Researcher: The target is a peptidase A2 domain-containing protein from Bacillota, possibly just one domain of it: MKIEYREGLLFTSVDLVYQGRRKKINNIVIDTGASETIISSDIVEDLDIFADPNDKIVSYYGVGGSIHNAFVKTIDEIKIGESKIKKAELDFGLIDINGEINGLLGLDILIDTEVIIDLKNMILKF

The starting binder is a nanobody, numbered sequentially along its chain: QWQLVESGGGLVQAGGSLRLSCTASGFIFTDLDMGWYRQTAGNEREWVAFIDKDGKPTYADSVKGRFTISRDNAKNTVYLQMNSLKPEDTAVYYCAARRLTSFLGSPVWKQYWGQGTPVTVSS

This is the structural model for those sequences.
Amino acid sequence: MKIEYREGLLFTSVDLVYQGRRKKINNIVIDTGASETIISSDIVEDLDIFADPNDKIVSYYGVGGSIHNAFVKTIDEIKIGESKIKKAELDFGLIDINGEINGLLGLDILIDTEVIIDLKNMILKF
Amino acid sequence: QWQLVESGGGLVQAGGSLRLSCTASGFIFTDLDMGWYRQTAGNEREWVAFIDKDGKPTYADSVKGRFTISRDNAKNTVYLQMNSLKPEDTAVYYCAARRLTSFLGSPVWKQYWGQGTPVTVSS
Repeated sequence: MKIEYREGLLFTSVDLVYQGRRKKINNIVIDTGASETIISSDIVEDLDIFADPNDKIVSYYGVGGSIHNAFVKTIDEIKIGESKIKKAELDFGLIDINGEINGLLGLDILIDTEVIIDLKNMILKF
Repeated sequence: QWQLVESGGGLVQAGGSLRLSCTASGFIFTDLDMGWYRQTAGNEREWVAFIDKDGKPTYADSVKGRFTISRDNAKNTVYLQMNSLKPEDTAVYYCAARRLTSFLGSPVWKQYWGQGTPVTVSS
């Protein structure tokens, strides 16, 4: 599976399945320095993924004091290449990063997929 | 996967006391700083108290001397003992858990929120 290296970041794509709806999400950053995954809430509205009053909520506070709220959903499936994780609990929120970044893929998902990040060939191996 | 469940809210007369509890599951509780916030309609959430993972408490000035935060690591629970309650303490009280994480190599605090428990202090 291809990795795109640009602007100092490693980009890939994921597939999400929610309540029978499937979407491929491009411009996902591979972030081995993150313990958890966050997906842009703007890009998932066509999956019927919206904030609900009963959702669990998290907040992210930057070292400089910026605050970003995210809602939490259990997603039926997240797929990276051939690897699938069912019933994944993911954070959805605004990503305050210049450019077209649709998510940060963290260790919570990366470790469970057993992926190998091949920087020599710029690919994910499963 | 993770959950924060508050209890102990309700209606109380001014000058009375309440004890709030929050039980955490799906965490390594000893890695968490725990805290309480409160919110009135139309306003931002206000920090009330924190207790760090080593058991050191801190308080907002408006509650010092009246409120006591404590933690029981064996029960994965944080408490807020609220004494000498005033009508201005009326709010929805939210449990919060906090730990350090990172995004793109930059340290970021992640705060997890409970659902809230309402407290009404009647005059």

Where do they meet?

Modeller: Mostly along the binder's CDR3 loop. Binder residues 109, 111 and 113 pair backbone to backbone with the target strand from Ile57 to Tyr61, while the earlier part of CDR3 meets the target loop around Asp31 to Glu36. Every structure and binding effect here is computed, not measured.

Researcher: The first step is Leu104→Lys with Lys110→Val. The binder's Leu104 touches the target's Asp31 and Leu104, and Lys110 forms salt bridges with target Glu36 and Asp91. Is binding better afterwards, or not?

Modeller: Not. It's predicted to be far worse, with no reliable pose. The pair probably puts a charge against a nonpolar surface while removing one that suits two acids.

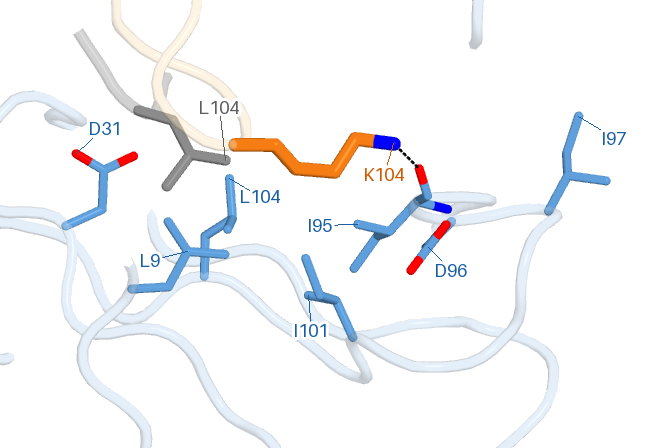
Leu104→Lys near target Asp31, Ile101 and Leu104, with the old side chain gray, the new one orange and target residues blue. Here and below, any dashes link polar atoms that lie close in one sampled model; the text counts only contacts that most of the models share.

Researcher: Take Gly105→Asp with Lys110→Gln. The glycine only grazes target Asp31, while the lysine, besides its salt bridges, lies against target Val58 and Tyr60. How does this stack up against the best design so far?

Modeller: Behind it in predicted binding. Asp105 finds no lasting partner. Gln110 keeps the Val58 and Tyr60 contacts but cannot form salt bridges, a likely cost.

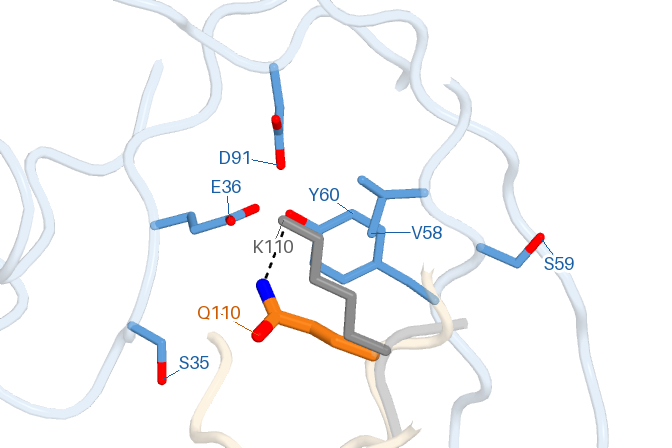
Lys110→Gln among target Glu36, Val58, Tyr60 and Asp91.

Researcher: What about Val108→Ile with Trp109→Gly? The valine brushes target residues 60 to 62, and the tryptophan rests on target Tyr61. Is this a weaker or stronger partner?

Modeller: Stronger, the prediction suggests, so both substitutions carry forward. Ile108 settles against target Tyr60, and Gly109 keeps the backbone hydrogen bond to Tyr61 despite losing the ring contact. Binder Ser102 also gains a hydrogen bond to target Asp31. Isoleucine's extra carbon may improve the fit, though the two effects can't be separated.

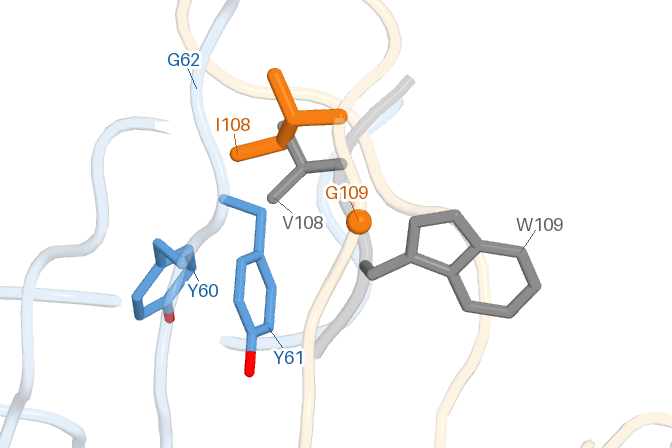
Val108→Ile and Trp109→Gly beside target Tyr60, Tyr61 and Gly62.

Researcher: Binder Leu104 now nestles among target Val29, Ile101 and Leu104, and Tyr112 hydrogen-bonds to target Glu36. If Leu104→Arg and Tyr112→Gly go in, is the complex more or less stable?

Modeller: Much less stable, as modelled, and its geometry is uncertain. Arginine presumably suits that hydrophobic patch poorly, and glycine gives up both tyrosine's ring and its hydroxyl.

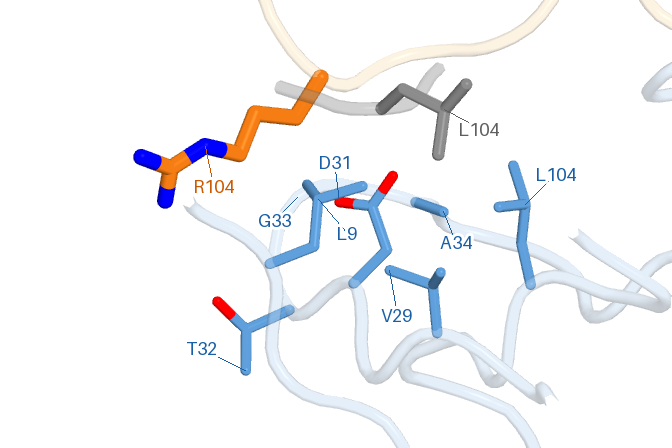
Leu104→Arg, laid onto the earlier design's pose, near target Val29, Asp31 and Leu104.

Researcher: Is binding better after Phe103→Val with Ile108→Val? The phenylalanine contacts target Tyr60, Ile95 and Leu104, and the isoleucine shares Tyr60.

Modeller: No, it's predicted to be worse. Val103 reaches only target Leu104, and Val108 shifts to target Tyr61 and Gly62. Both side chains seem too short to cover Tyr60.

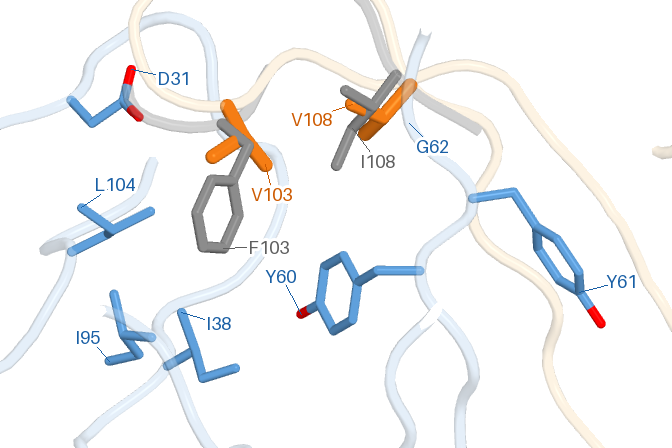
Phe103→Val and Ile108→Val around target Tyr60, Tyr61, Ile95 and Leu104.

Researcher: Consider Ser102→Tyr with Tyr112→Ile. The serine hydrogen-bonds to target Asp31 and Gly33, and Tyr112 touches target Glu36 and Val58. Where does this variant stand?

Modeller: Behind the best design so far, by computation. Tyr102 makes a backbone bond to target Ser35 instead, and binder Thr101 trades Ser35 for Glu36. Ile112 retains only Val58. The bulkier residue at 102 may displace the loop, while isoleucine has no hydroxyl to offer Glu36.

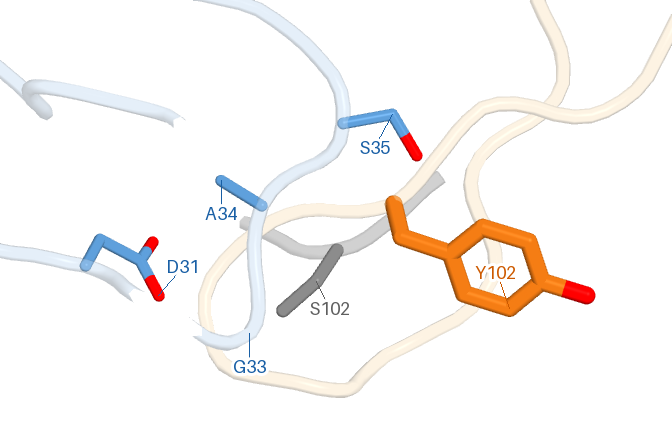
Ser102→Tyr beside target Asp31, Gly33 and Ser35.

Researcher: Ile108→Pro with Tyr112→Leu changes the residue on target Tyr60 and the one on target Glu36 and Val58. A weaker or stronger partner?

Modeller: Far weaker, it appears from the prediction, with no dependable placement. Proline could strain the backbone beside the paired strand, and leucine cannot replace tyrosine's hydrogen bond.

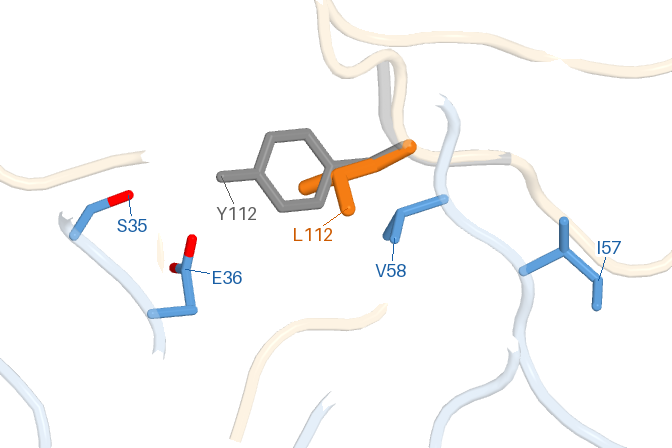
Tyr112→Leu, laid onto the earlier design's pose, near target Glu36 and Val58.

Researcher: Suppose Phe103→His and Gln111→Arg go in. The phenylalanine sits among target Tyr60, Ile95 and Leu104, and the glutamine hydrogen-bonds to target Ser59 and Tyr61. Is the complex more or less stable?

Modeller: It's expected to be much less stable. His103 loses Ile95, and Arg111 keeps the backbone pairing with Ser59 but loses the hydrogen bond to Tyr61. A polar ring is probably a poor match for that nonpolar cluster.

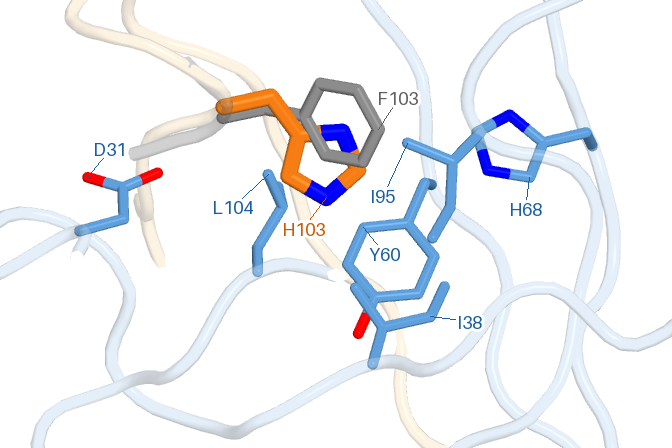
Phe103→His among target Tyr60, Ile95 and Leu104.

Researcher: Phe103→Leu with Gly105→His replaces the same ring and the glycine skimming target Asp31. Is binding better, or not?

Modeller: Not. Computed binding is far worse. Leu103 touches target Tyr60 and Leu104 but misses Ile95, and His105 meets target Gly33. Binder Thr101 and Ser102 each lose a hydrogen bond, so a side chain at 105, leucine's branched shape, or both may disturb the loop.

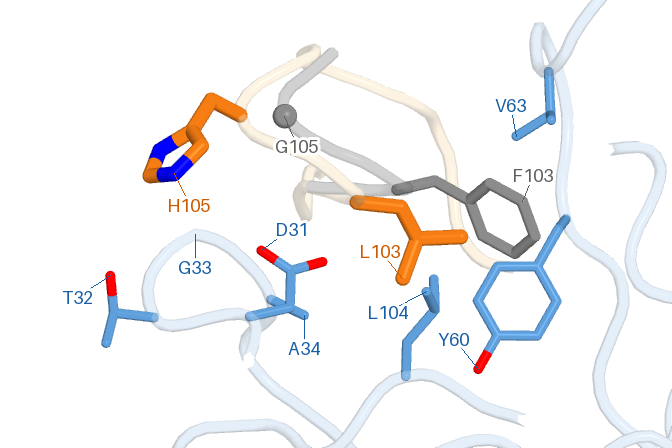
Phe103→Leu and Gly105→His near target Gly33, Tyr60 and Leu104.

Researcher: The next step is Asp31→Leu in the binder's CDR1 and Thr58→Asp in its CDR2. Neither original residue touches the target consistently. How does this compare with the best design so far?

Modeller: Far behind it in the predictions, with no well-defined complex. Interface contacts don't explain that. An effect on the nanobody's own shape is possible.

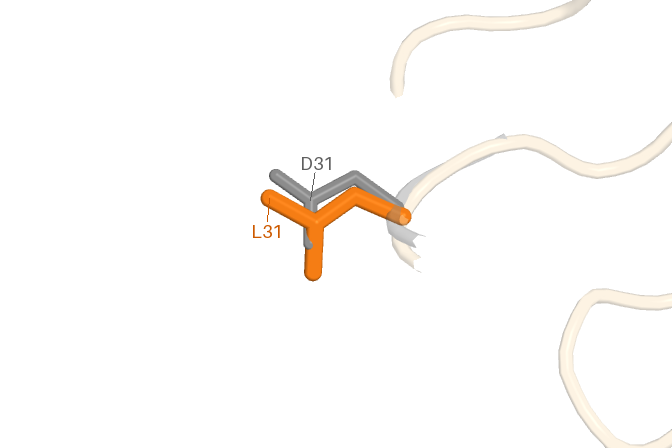
Binder Asp31→Leu, laid onto the earlier design's pose, with no target residue near enough to draw.

Researcher: Now Gly109→Asn with Lys110→Ser. The glycine pairs with target Tyr61, and the lysine crosses target Val58 and Tyr60 and bridges Glu36 and Asp91. Weaker or stronger?

Modeller: Weaker, as modelled. Asn109 keeps the backbone bond and adds contact with Tyr61, but Ser110 touches only Tyr60. Losing lysine's reach and charge plausibly outweighs that addition.

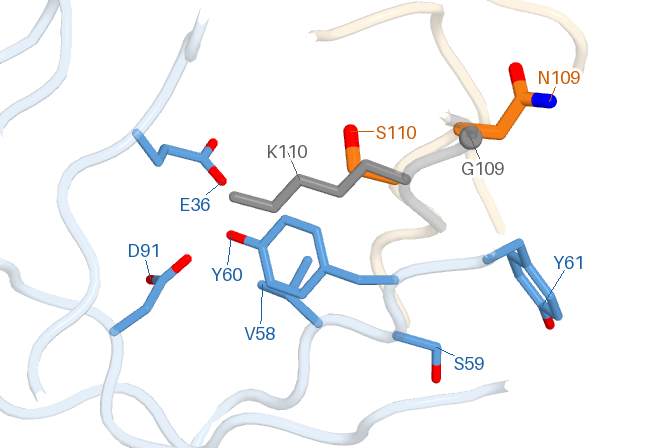
Lys110→Ser and Gly109→Asn near target Glu36, Tyr60, Tyr61 and Asp91.

Researcher: Binder Arg99 hydrogen-bonds to target Ser35 and forms a salt bridge with Glu36, while binder Leu104 occupies the patch by target Val29. With Arg99→Asp and Leu104→Tyr, is the complex more or less stable?

Modeller: Far less stable, by prediction, and no pose is trustworthy. Aspartate would likely repel Glu36, and tyrosine may be too large or polar for leucine's place.

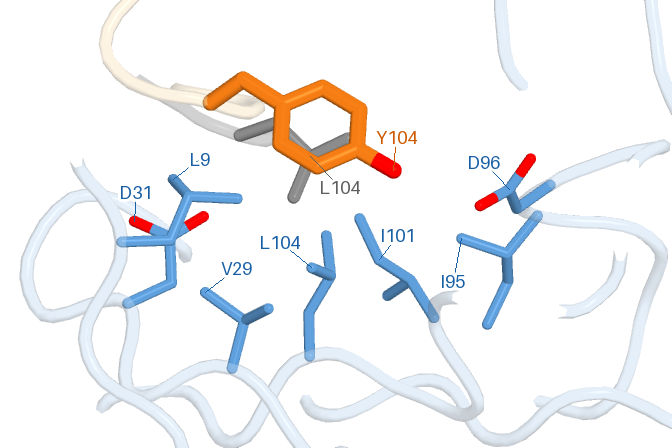
Leu104→Tyr among target Val29, Ile101 and Leu104.

Researcher: Is binding better after Thr101→Asp with Phe103→Met? The threonine hydrogen-bonds to the backbone and side chain of target Ser35, and the phenylalanine contacts target Tyr60, Ile95 and Leu104.

Modeller: Better, yes, in the prediction, and both substitutions are kept. Asp101 preserves those bonds and fits more closely against Ser35. Met103 holds Tyr60 and Leu104 without Ile95, and binder Ser102 loses its hydrogen bonds to target Asp31 and Gly33, so those contacts seem dispensable. A carboxylate may accept Ser35's hydrogen bonds better, and flexible methionine may adapt to the cluster, but neither change is assessed alone.

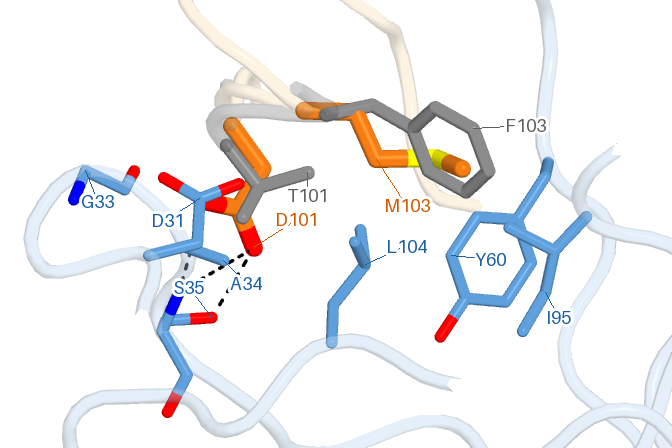
Phe103→Met and Thr101→Asp near target Ser35, Tyr60 and Leu104.

Researcher: Take Leu100→Pro with Gly109→Trp. The leucine has no persistent target contact, and the glycine has its backbone bond to target Tyr61. How does this stack up against the best design so far?

Modeller: Ahead of it in computed binding, so both carry forward. Pro100 has no regular partner either, while Trp109 keeps the bond and lays its ring against Tyr61. Binder Lys110 also picks up the salt bridge to target Asp91 seen in earlier designs. Proline may stiffen the loop and tryptophan may add useful packing, although the step that removes this tryptophan is also an improvement.

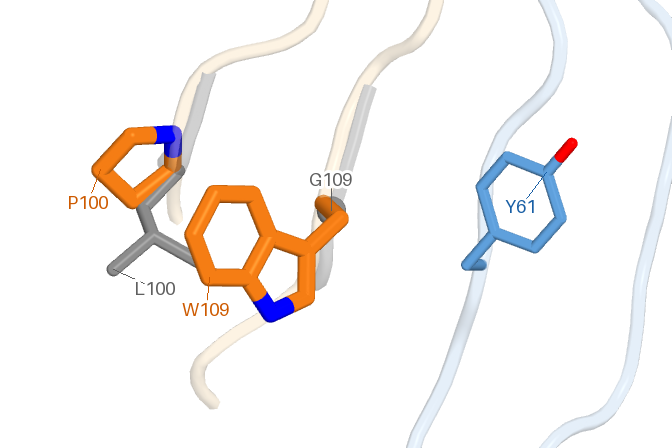
Gly109→Trp and Leu100→Pro, shown with target Tyr61.

Researcher: What of Asp101→Thr with Met103→Ile? The aspartate holds target Ser35, and the methionine lies on target Tyr60 and Leu104. A weaker or stronger partner?

Modeller: Much weaker, according to the prediction. Thr101 keeps the hydrogen bonds but loses the close packing, and Ile103 has the same partners as methionine. The contacts hardly explain so large a drop, though branching next to the backbone may fit badly at 103.

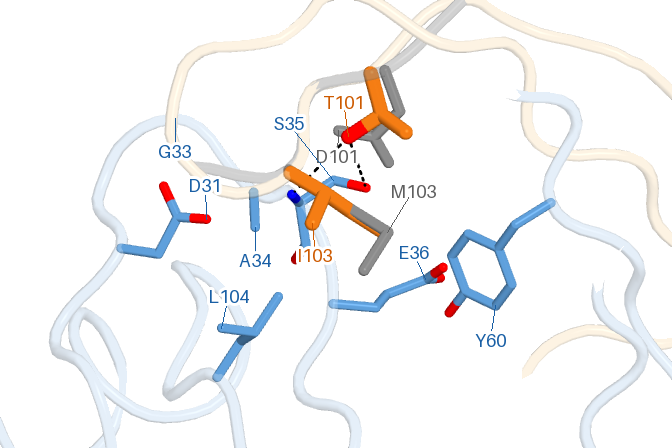
Met103→Ile and Asp101→Thr near target Ser35, Tyr60 and Leu104.

Researcher: If Asp101→Asn and Trp109→Asn go in, replacing the residues on target Ser35 and Tyr61, is the complex more or less stable?

Modeller: Its predicted stability is far lower, with no convincing arrangement of the chains. Losing the charge at 101 could matter, as could losing the ring at 109 in this version of the loop.

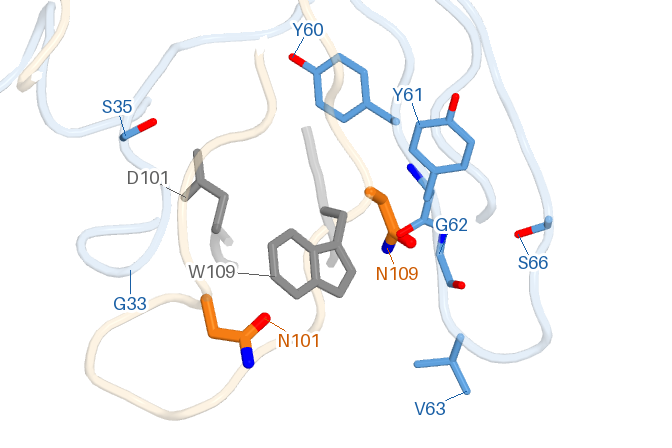
Asp101→Asn and Trp109→Asn, laid onto the earlier design's pose, near target Ser35 and Tyr61.

Researcher: Which design ranks highest overall?

Modeller: The one carrying Leu100→Pro, Thr101→Asp, Phe103→Met and Val108→Ile, with Trp109 as at the start. It is predicted to bind far better than the starting design, and its interface is modelled with confidence: QWQLVESGGGLVQAGGSLRLSCTASGFIFTDLDMGWYRQTAGNEREWVAFIDKDGKPTYADSVKGRFTISRDNAKNTVYLQMNSLKPEDTAVYYCAARRPDSMLGSPIWKQYWGQGTPVTVSS

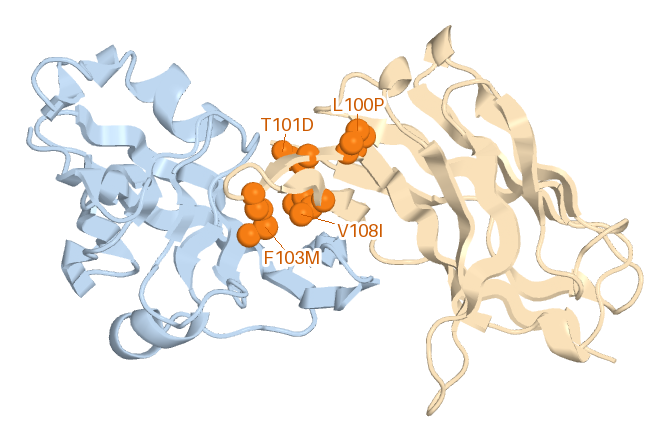
The whole final complex, with the target pale blue, the binder pale orange and side chains that differ from the start as orange spheres.

Researcher: So what does this target want from a binder?

Modeller: The predictions favor backbone pairing from binder 109, 111 and 113 to the target strand, with isoleucine at 108 against target Tyr60. Either tryptophan or glycine can serve at 109, depending on the accompanying residues. They favor positive Arg99 and Lys110 facing target Glu36, with the lysine also reaching Asp91, alongside Tyr112's hydroxyl on Glu36 and aspartate at 101 on target Ser35. For the target's nonpolar patch, they favor methionine at binder 103 and leucine at 104.

They disfavor variants with charged or aromatic residues at 104, histidine or branched aliphatic residues at 103, neutral residues at 110, or replacements for Gly105 or Tyr112. Even changes away from the interface can be costly. Because every step pairs two substitutions, each single-position preference remains an inference.